Interviewer: The target is a ribosomal protein S18 acetylase RimI-like enzyme from Breznakia: MLRNIKISDAKRIVAINSLALGYDASLTLTQNAINTVLTDTKHHILIVYTDNLTDTCLGYVHAEVYTTLYSETMLNVLAIAVDPSSQHKGIGSCLLHALEAKATAMDIHRIRLVSSEFRKAAHAFYEANGYHSDKMQKNYQKSL

The starting nanobody, numbered sequentially, is: EVQLVESGGGLVQAGGSLRLSCVASGINIRFSSIAWYRQPPGNERDWVATIVINLIFYADSVKGRFTVSRDNAKNTLYLQMNSLEPEDTATYYCWDLISKIWGQGTLVTVSS

Designer: All structures and binding effects here are model predictions, untested by experiment.

Interviewer: What does V52W+N54F do to the binder?

Designer: It is predicted to be strongly deleterious. In CDR2, V52 lies against target L2, H97 and A98, while N54 hydrogen-bonds to the target's L2 backbone. The mutant has no reliable placement, perhaps because two aromatic rings crowd this patch.

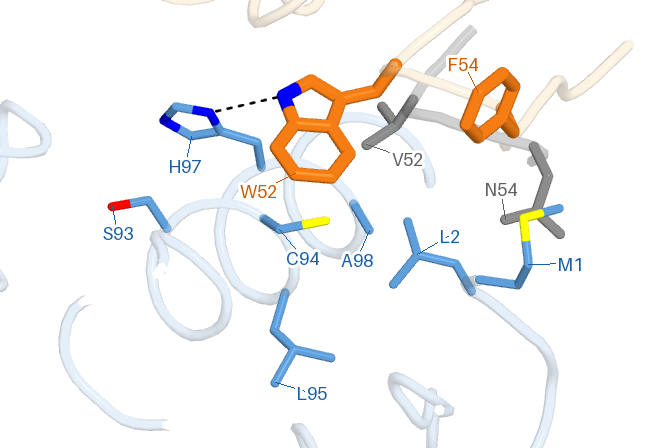
V52W+N54F near target M1, L2, C94, H97 and A98, with old side chains gray, new ones orange and target residues blue. Dashes in these pictures mark polar contacts in a single prediction; a bond that most other predictions lack is treated as absent in the text.

Interviewer: And I53V+L97F+K100R?

Designer: Predicted binding is greatly improved, making this the reference. V53 still meets target L2 and C94, and binder V52 now reaches C94 too. In CDR3, F97 replaces leucine against target H97, plausibly a good partner for a ring. R100 hydrogen-bonds to the target's A128 backbone, where lysine had no lasting contact. Any of the three could be responsible.

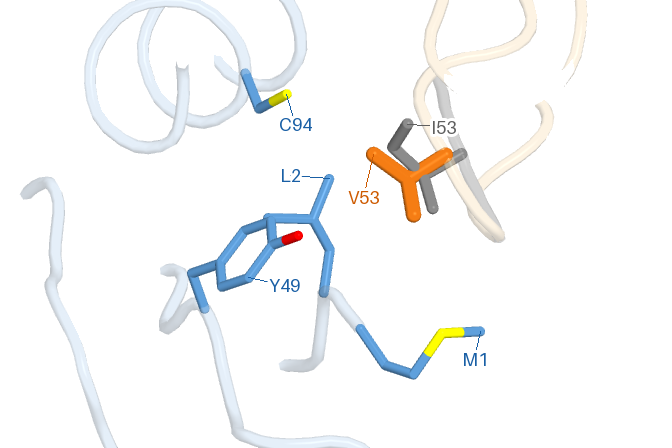
I53V beside target L2, Y49 and C94.

Interviewer: What about S33H+V53Y+R100H?

Designer: The calculation strongly disfavors it. H33, in CDR1, keeps serine's hydrogen bond to target H97 and adds C94; Y53 gains target M1, Y49 and a hydrogen bond to N52. But H100 loses arginine's bond, binder V52 leaves target L2 and C94, and binder I98 leaves target H97. The larger residues may displace their neighbors.

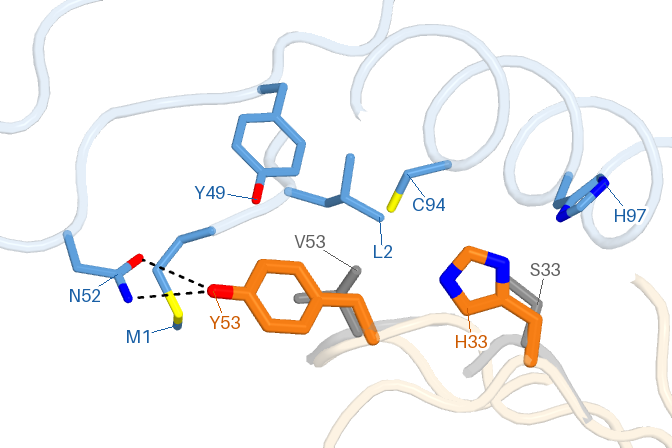
V53Y and S33H with target L2, Y49, N52, C94 and H97.

Interviewer: How does T50P+N54D+F57G fare?

Designer: It is far inferior by the score. In the reference, these CDR2 positions cover target A101, M1, L2, K102 and A105. All three lose their contacts, and the nanobody docks differently. Glycine removes an entire ring, while proline may distort the binder's strand.

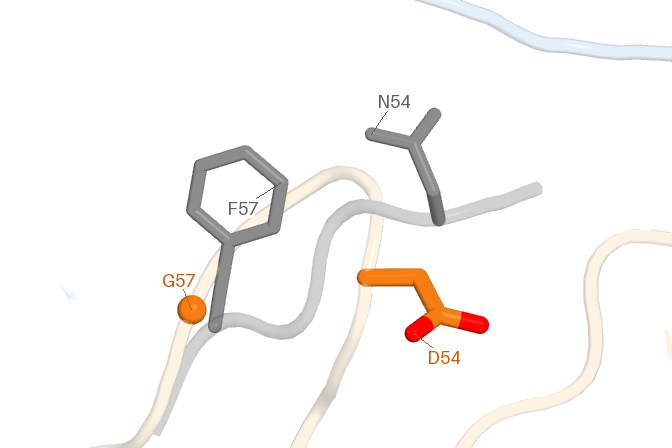
F57G and N54D, with the old binder laid onto the new pose and no target residue near enough to draw.

Interviewer: What happens with L55M+I98T?

Designer: It is expected to enhance affinity, and becomes the reference, retaining the earlier three substitutions. Binder L55 touched only target L2; the longer, flexible methionine also reaches R3 and I47. T98 only grazes target H97, which isoleucine lay against. Methionine's reach may explain the gain, but neither substitution appears alone.

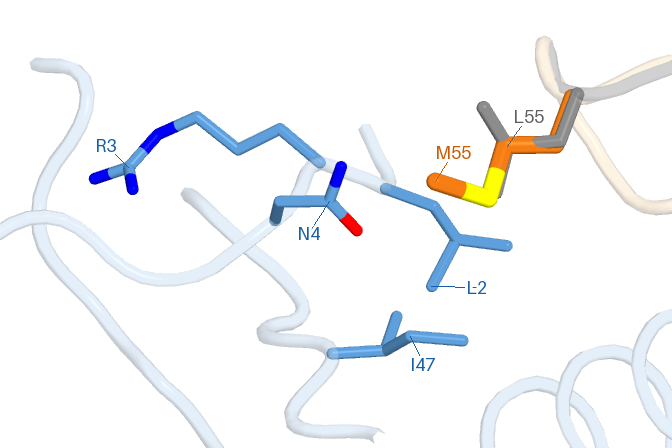
L55M among target L2, R3, N4 and I47.

Interviewer: And T50S+F97W?

Designer: Predicted binding is sharply reduced. W97 keeps target H97, adds A101 and hydrogen-bonds to E100. However, S50, lacking threonine's methyl group, scarcely meets target A101, and binder V52 loses target C94. The new contacts apparently cannot offset a looser fit nearby.

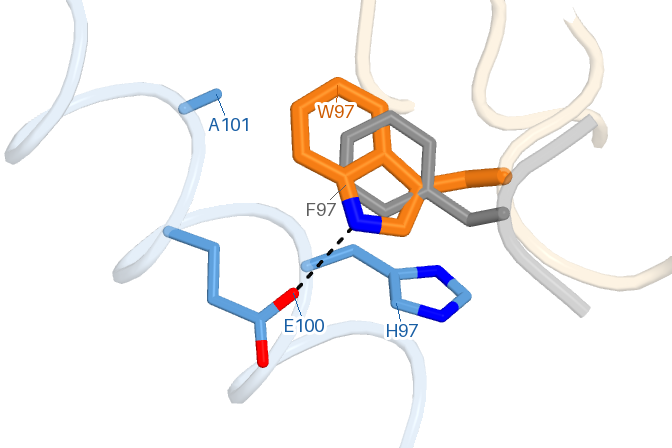
F97W beside target H97, E100 and A101.

Interviewer: What of M55A+F57Y+R100L?

Designer: This is predicted to be highly deleterious, with no dependable pose. Alanine probably cannot span target L2, R3 and I47 as M55 does, and tyrosine adds a hydroxyl to the ring facing target A101 and K102. Leucine cannot supply R100's hydrogen bond, which in this reference goes to the target's N129 backbone.

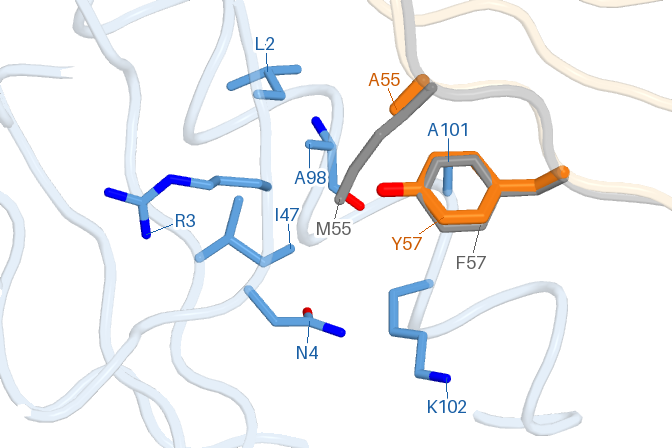
F57Y and M55A, laid onto the earlier design's pose, near target L2, R3, I47, A101 and K102.

Interviewer: Suppose the mutant is F57M+R100N?

Designer: It is strongly disfavored by the calculation, and its placement is uncertain. Methionine lacks F57's flat face for target A101 and K102, and asparagine may be too short to reach the target's N129 backbone.

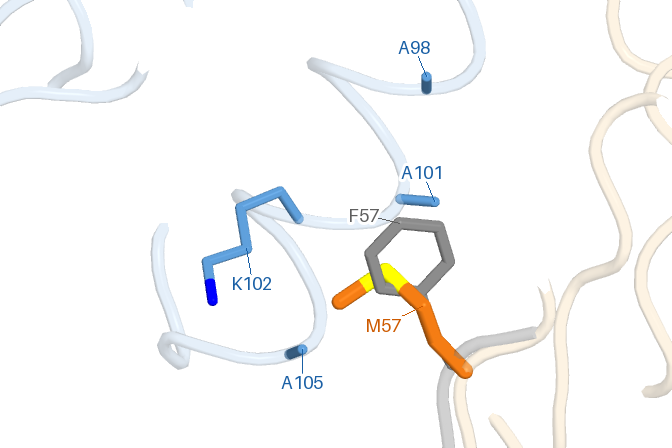
F57M near target A98, A101, K102 and A105.

Interviewer: How about S33T+N54A+R100L?

Designer: It is expected to reduce affinity greatly, and no convincing pose emerges. Alanine and leucine remove the side-chain groups able to bond to the target backbone at L2 and N129. Threonine retains a hydroxyl for target H97, so it seems the milder change.

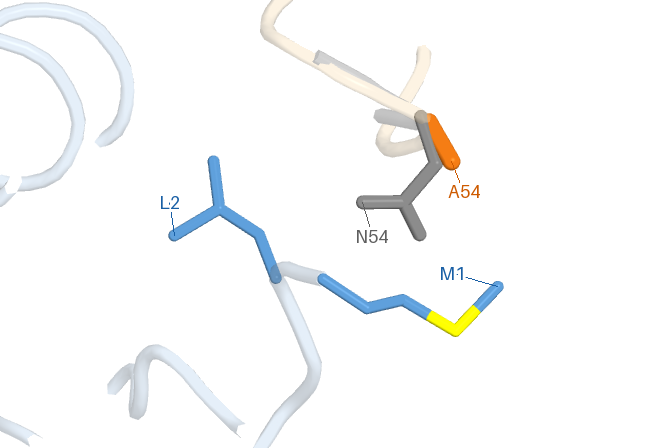
N54A beside target M1 and L2.

Interviewer: And N28D+F97Q?

Designer: That mutant is inferior by the score. Position 28, in CDR1, has no persistent contact either way. Q97 stays against target H97 and hydrogen-bonds to E100, but binder V52 loses target C94 and binder V53 loses target L2. A polar gain apparently does not compensate for lost nonpolar contact.

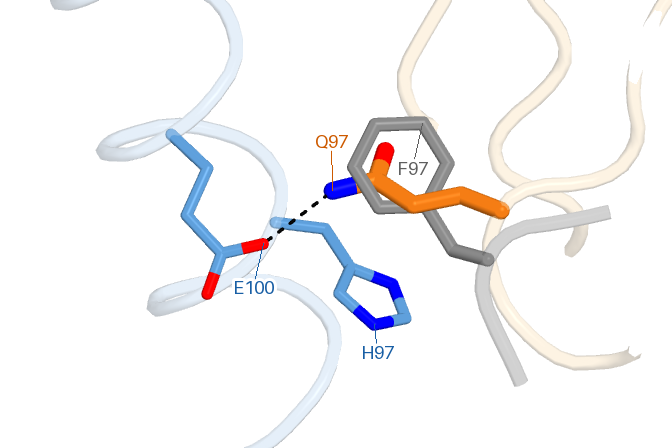
F97Q with target H97 and E100.

Interviewer: What does S33T+V52P+F97M give?

Designer: Predicted binding is much reduced. T33 preserves the hydrogen bond to target H97, and M97 still touches that residue. P52 keeps target L2 and A98 but trades C94 and H97 for A101, while binder M55 loses target R3. Proline may reshape CDR2.

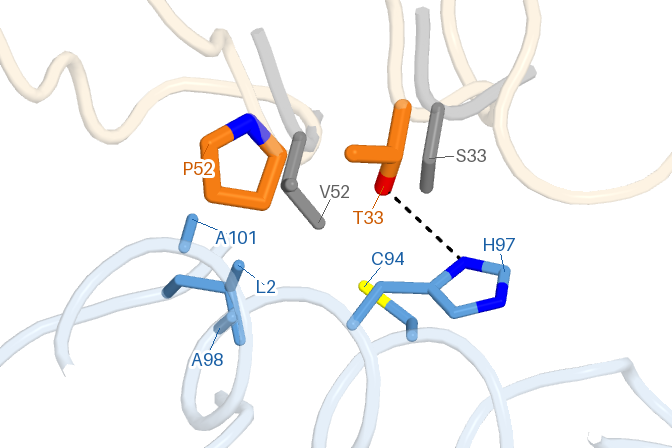
V52P and S33T near target L2, C94, H97, A98 and A101.

Interviewer: And the pair T50P+N54S?

Designer: It is predicted to be severely deleterious, leaving the pose unresolved. Proline may disturb the strand that holds T50 against target A101, and serine may fall short of the target's L2 backbone, which N54 reaches.

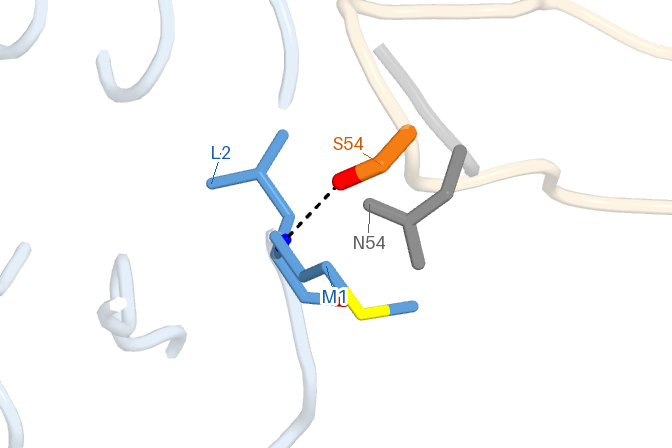
N54S next to target M1 and L2.

Interviewer: What about F97K+R100K?

Designer: The calculation disfavors it. K97 touches target H97 and forms a salt bridge with E100, and binder F57 gains target A98. But K100 loses the bond to target N129, and binder M55 loses target R3. An exposed salt bridge may be worth little against those losses.

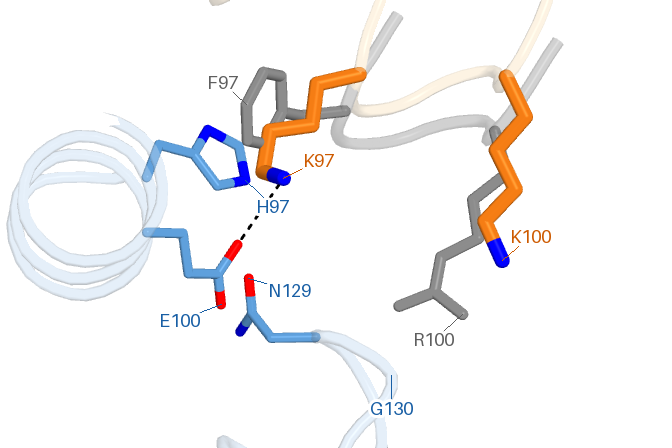
F97K+R100K with target H97, E100, N129 and G130.

Interviewer: And F97V+R100K?

Designer: It is expected to reduce affinity. V97 still meets target H97 and binder F57 gains target A98, but binder M55 loses target I47. K100 again has no stable partner, suggesting that arginine's reach and hydrogen-bonding group matter beyond its charge.

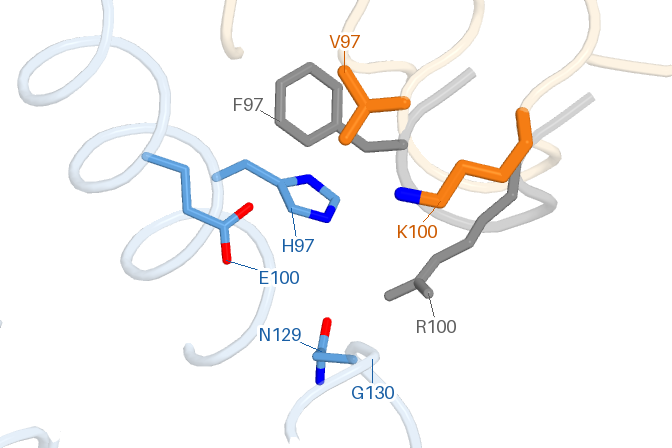
F97V+R100K near target H97, E100, N129 and G130.

Interviewer: How does S33G+N54F do?

Designer: It is far inferior by the score. G33 loses the hydrogen bond to target H97 and hardly contacts it. F54 keeps target M1 but loses L2, backbone bond included, and binder M55 loses target R3. Both sites seem to suit compact polar groups.

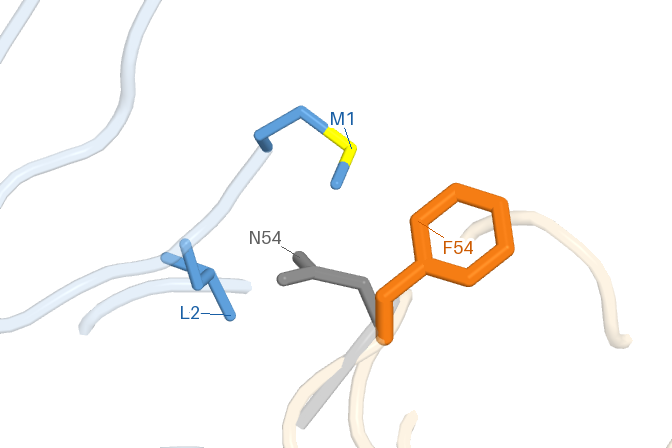
N54F beside target M1 and L2.

Interviewer: What about V53H+N54D+R100Y?

Designer: Predicted binding is greatly reduced. H53 keeps target L2 and C94 and adds a hydrogen bond to Y49. D54 retains the bond to the target's L2 backbone but no longer nestles against that residue. Y100 merely brushes target N129 and G130, without arginine's bond. That loss may contribute, as may aspartate's charge.

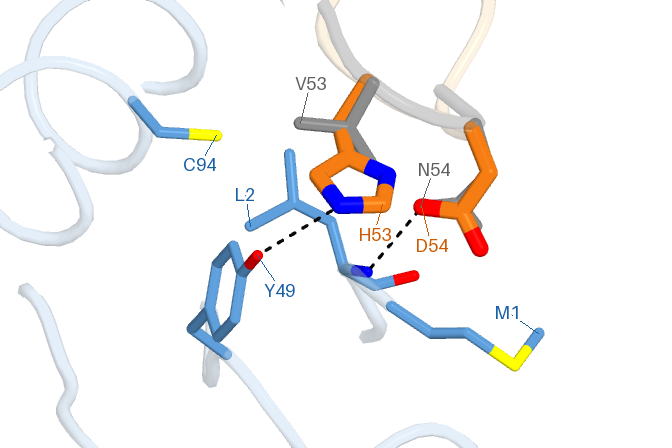
V53H and N54D with target M1, L2, Y49 and C94.

Interviewer: Which design is best overall?

Designer: The reference carrying I53V+L55M+L97F+I98T+K100R, far superior to the start by the score and with a confidently predicted interface: EVQLVESGGGLVQAGGSLRLSCVASGINIRFSSIAWYRQPPGNERDWVATIVVNMIFYADSVKGRFTVSRDNAKNTLYLQMNSLEPEDTATYYCWDFTSRIWGQGTLVTVSS

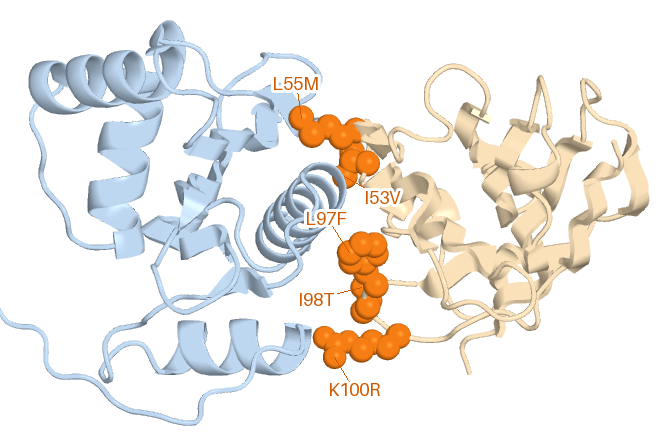
The final complex, target pale blue and binder pale orange, with side chains that differ from the start as orange spheres.

Interviewer: What does this target want from a binder?

Designer: The predictions favor nonpolar coverage of the target's N-terminal strand and its helix from C94 to A105. On the binder, that means compact valines at 52 and 53 against target L2 and C94, and methionine at 55 reaching target R3 and I47. Along the helix, binder F97 meets target H97, T50 meets A101, F57 meets A101 and K102, and framework W47 covers T104 and A105.

They also favor hydrogen bonds from binder S33 to target H97, from N54 to the target's L2 backbone, and from R100 to its N129 backbone.

The calculation disfavors mutants with rings at binder positions 52 to 54, proline at 50 or 52, trimmed side chains at 50, 55 or 57, or any replacement of N54 or R100. Extra bonds to target E100 or Y49 never come with a net gain. Because substitutions always come in groups, each preference for a single position remains an inference.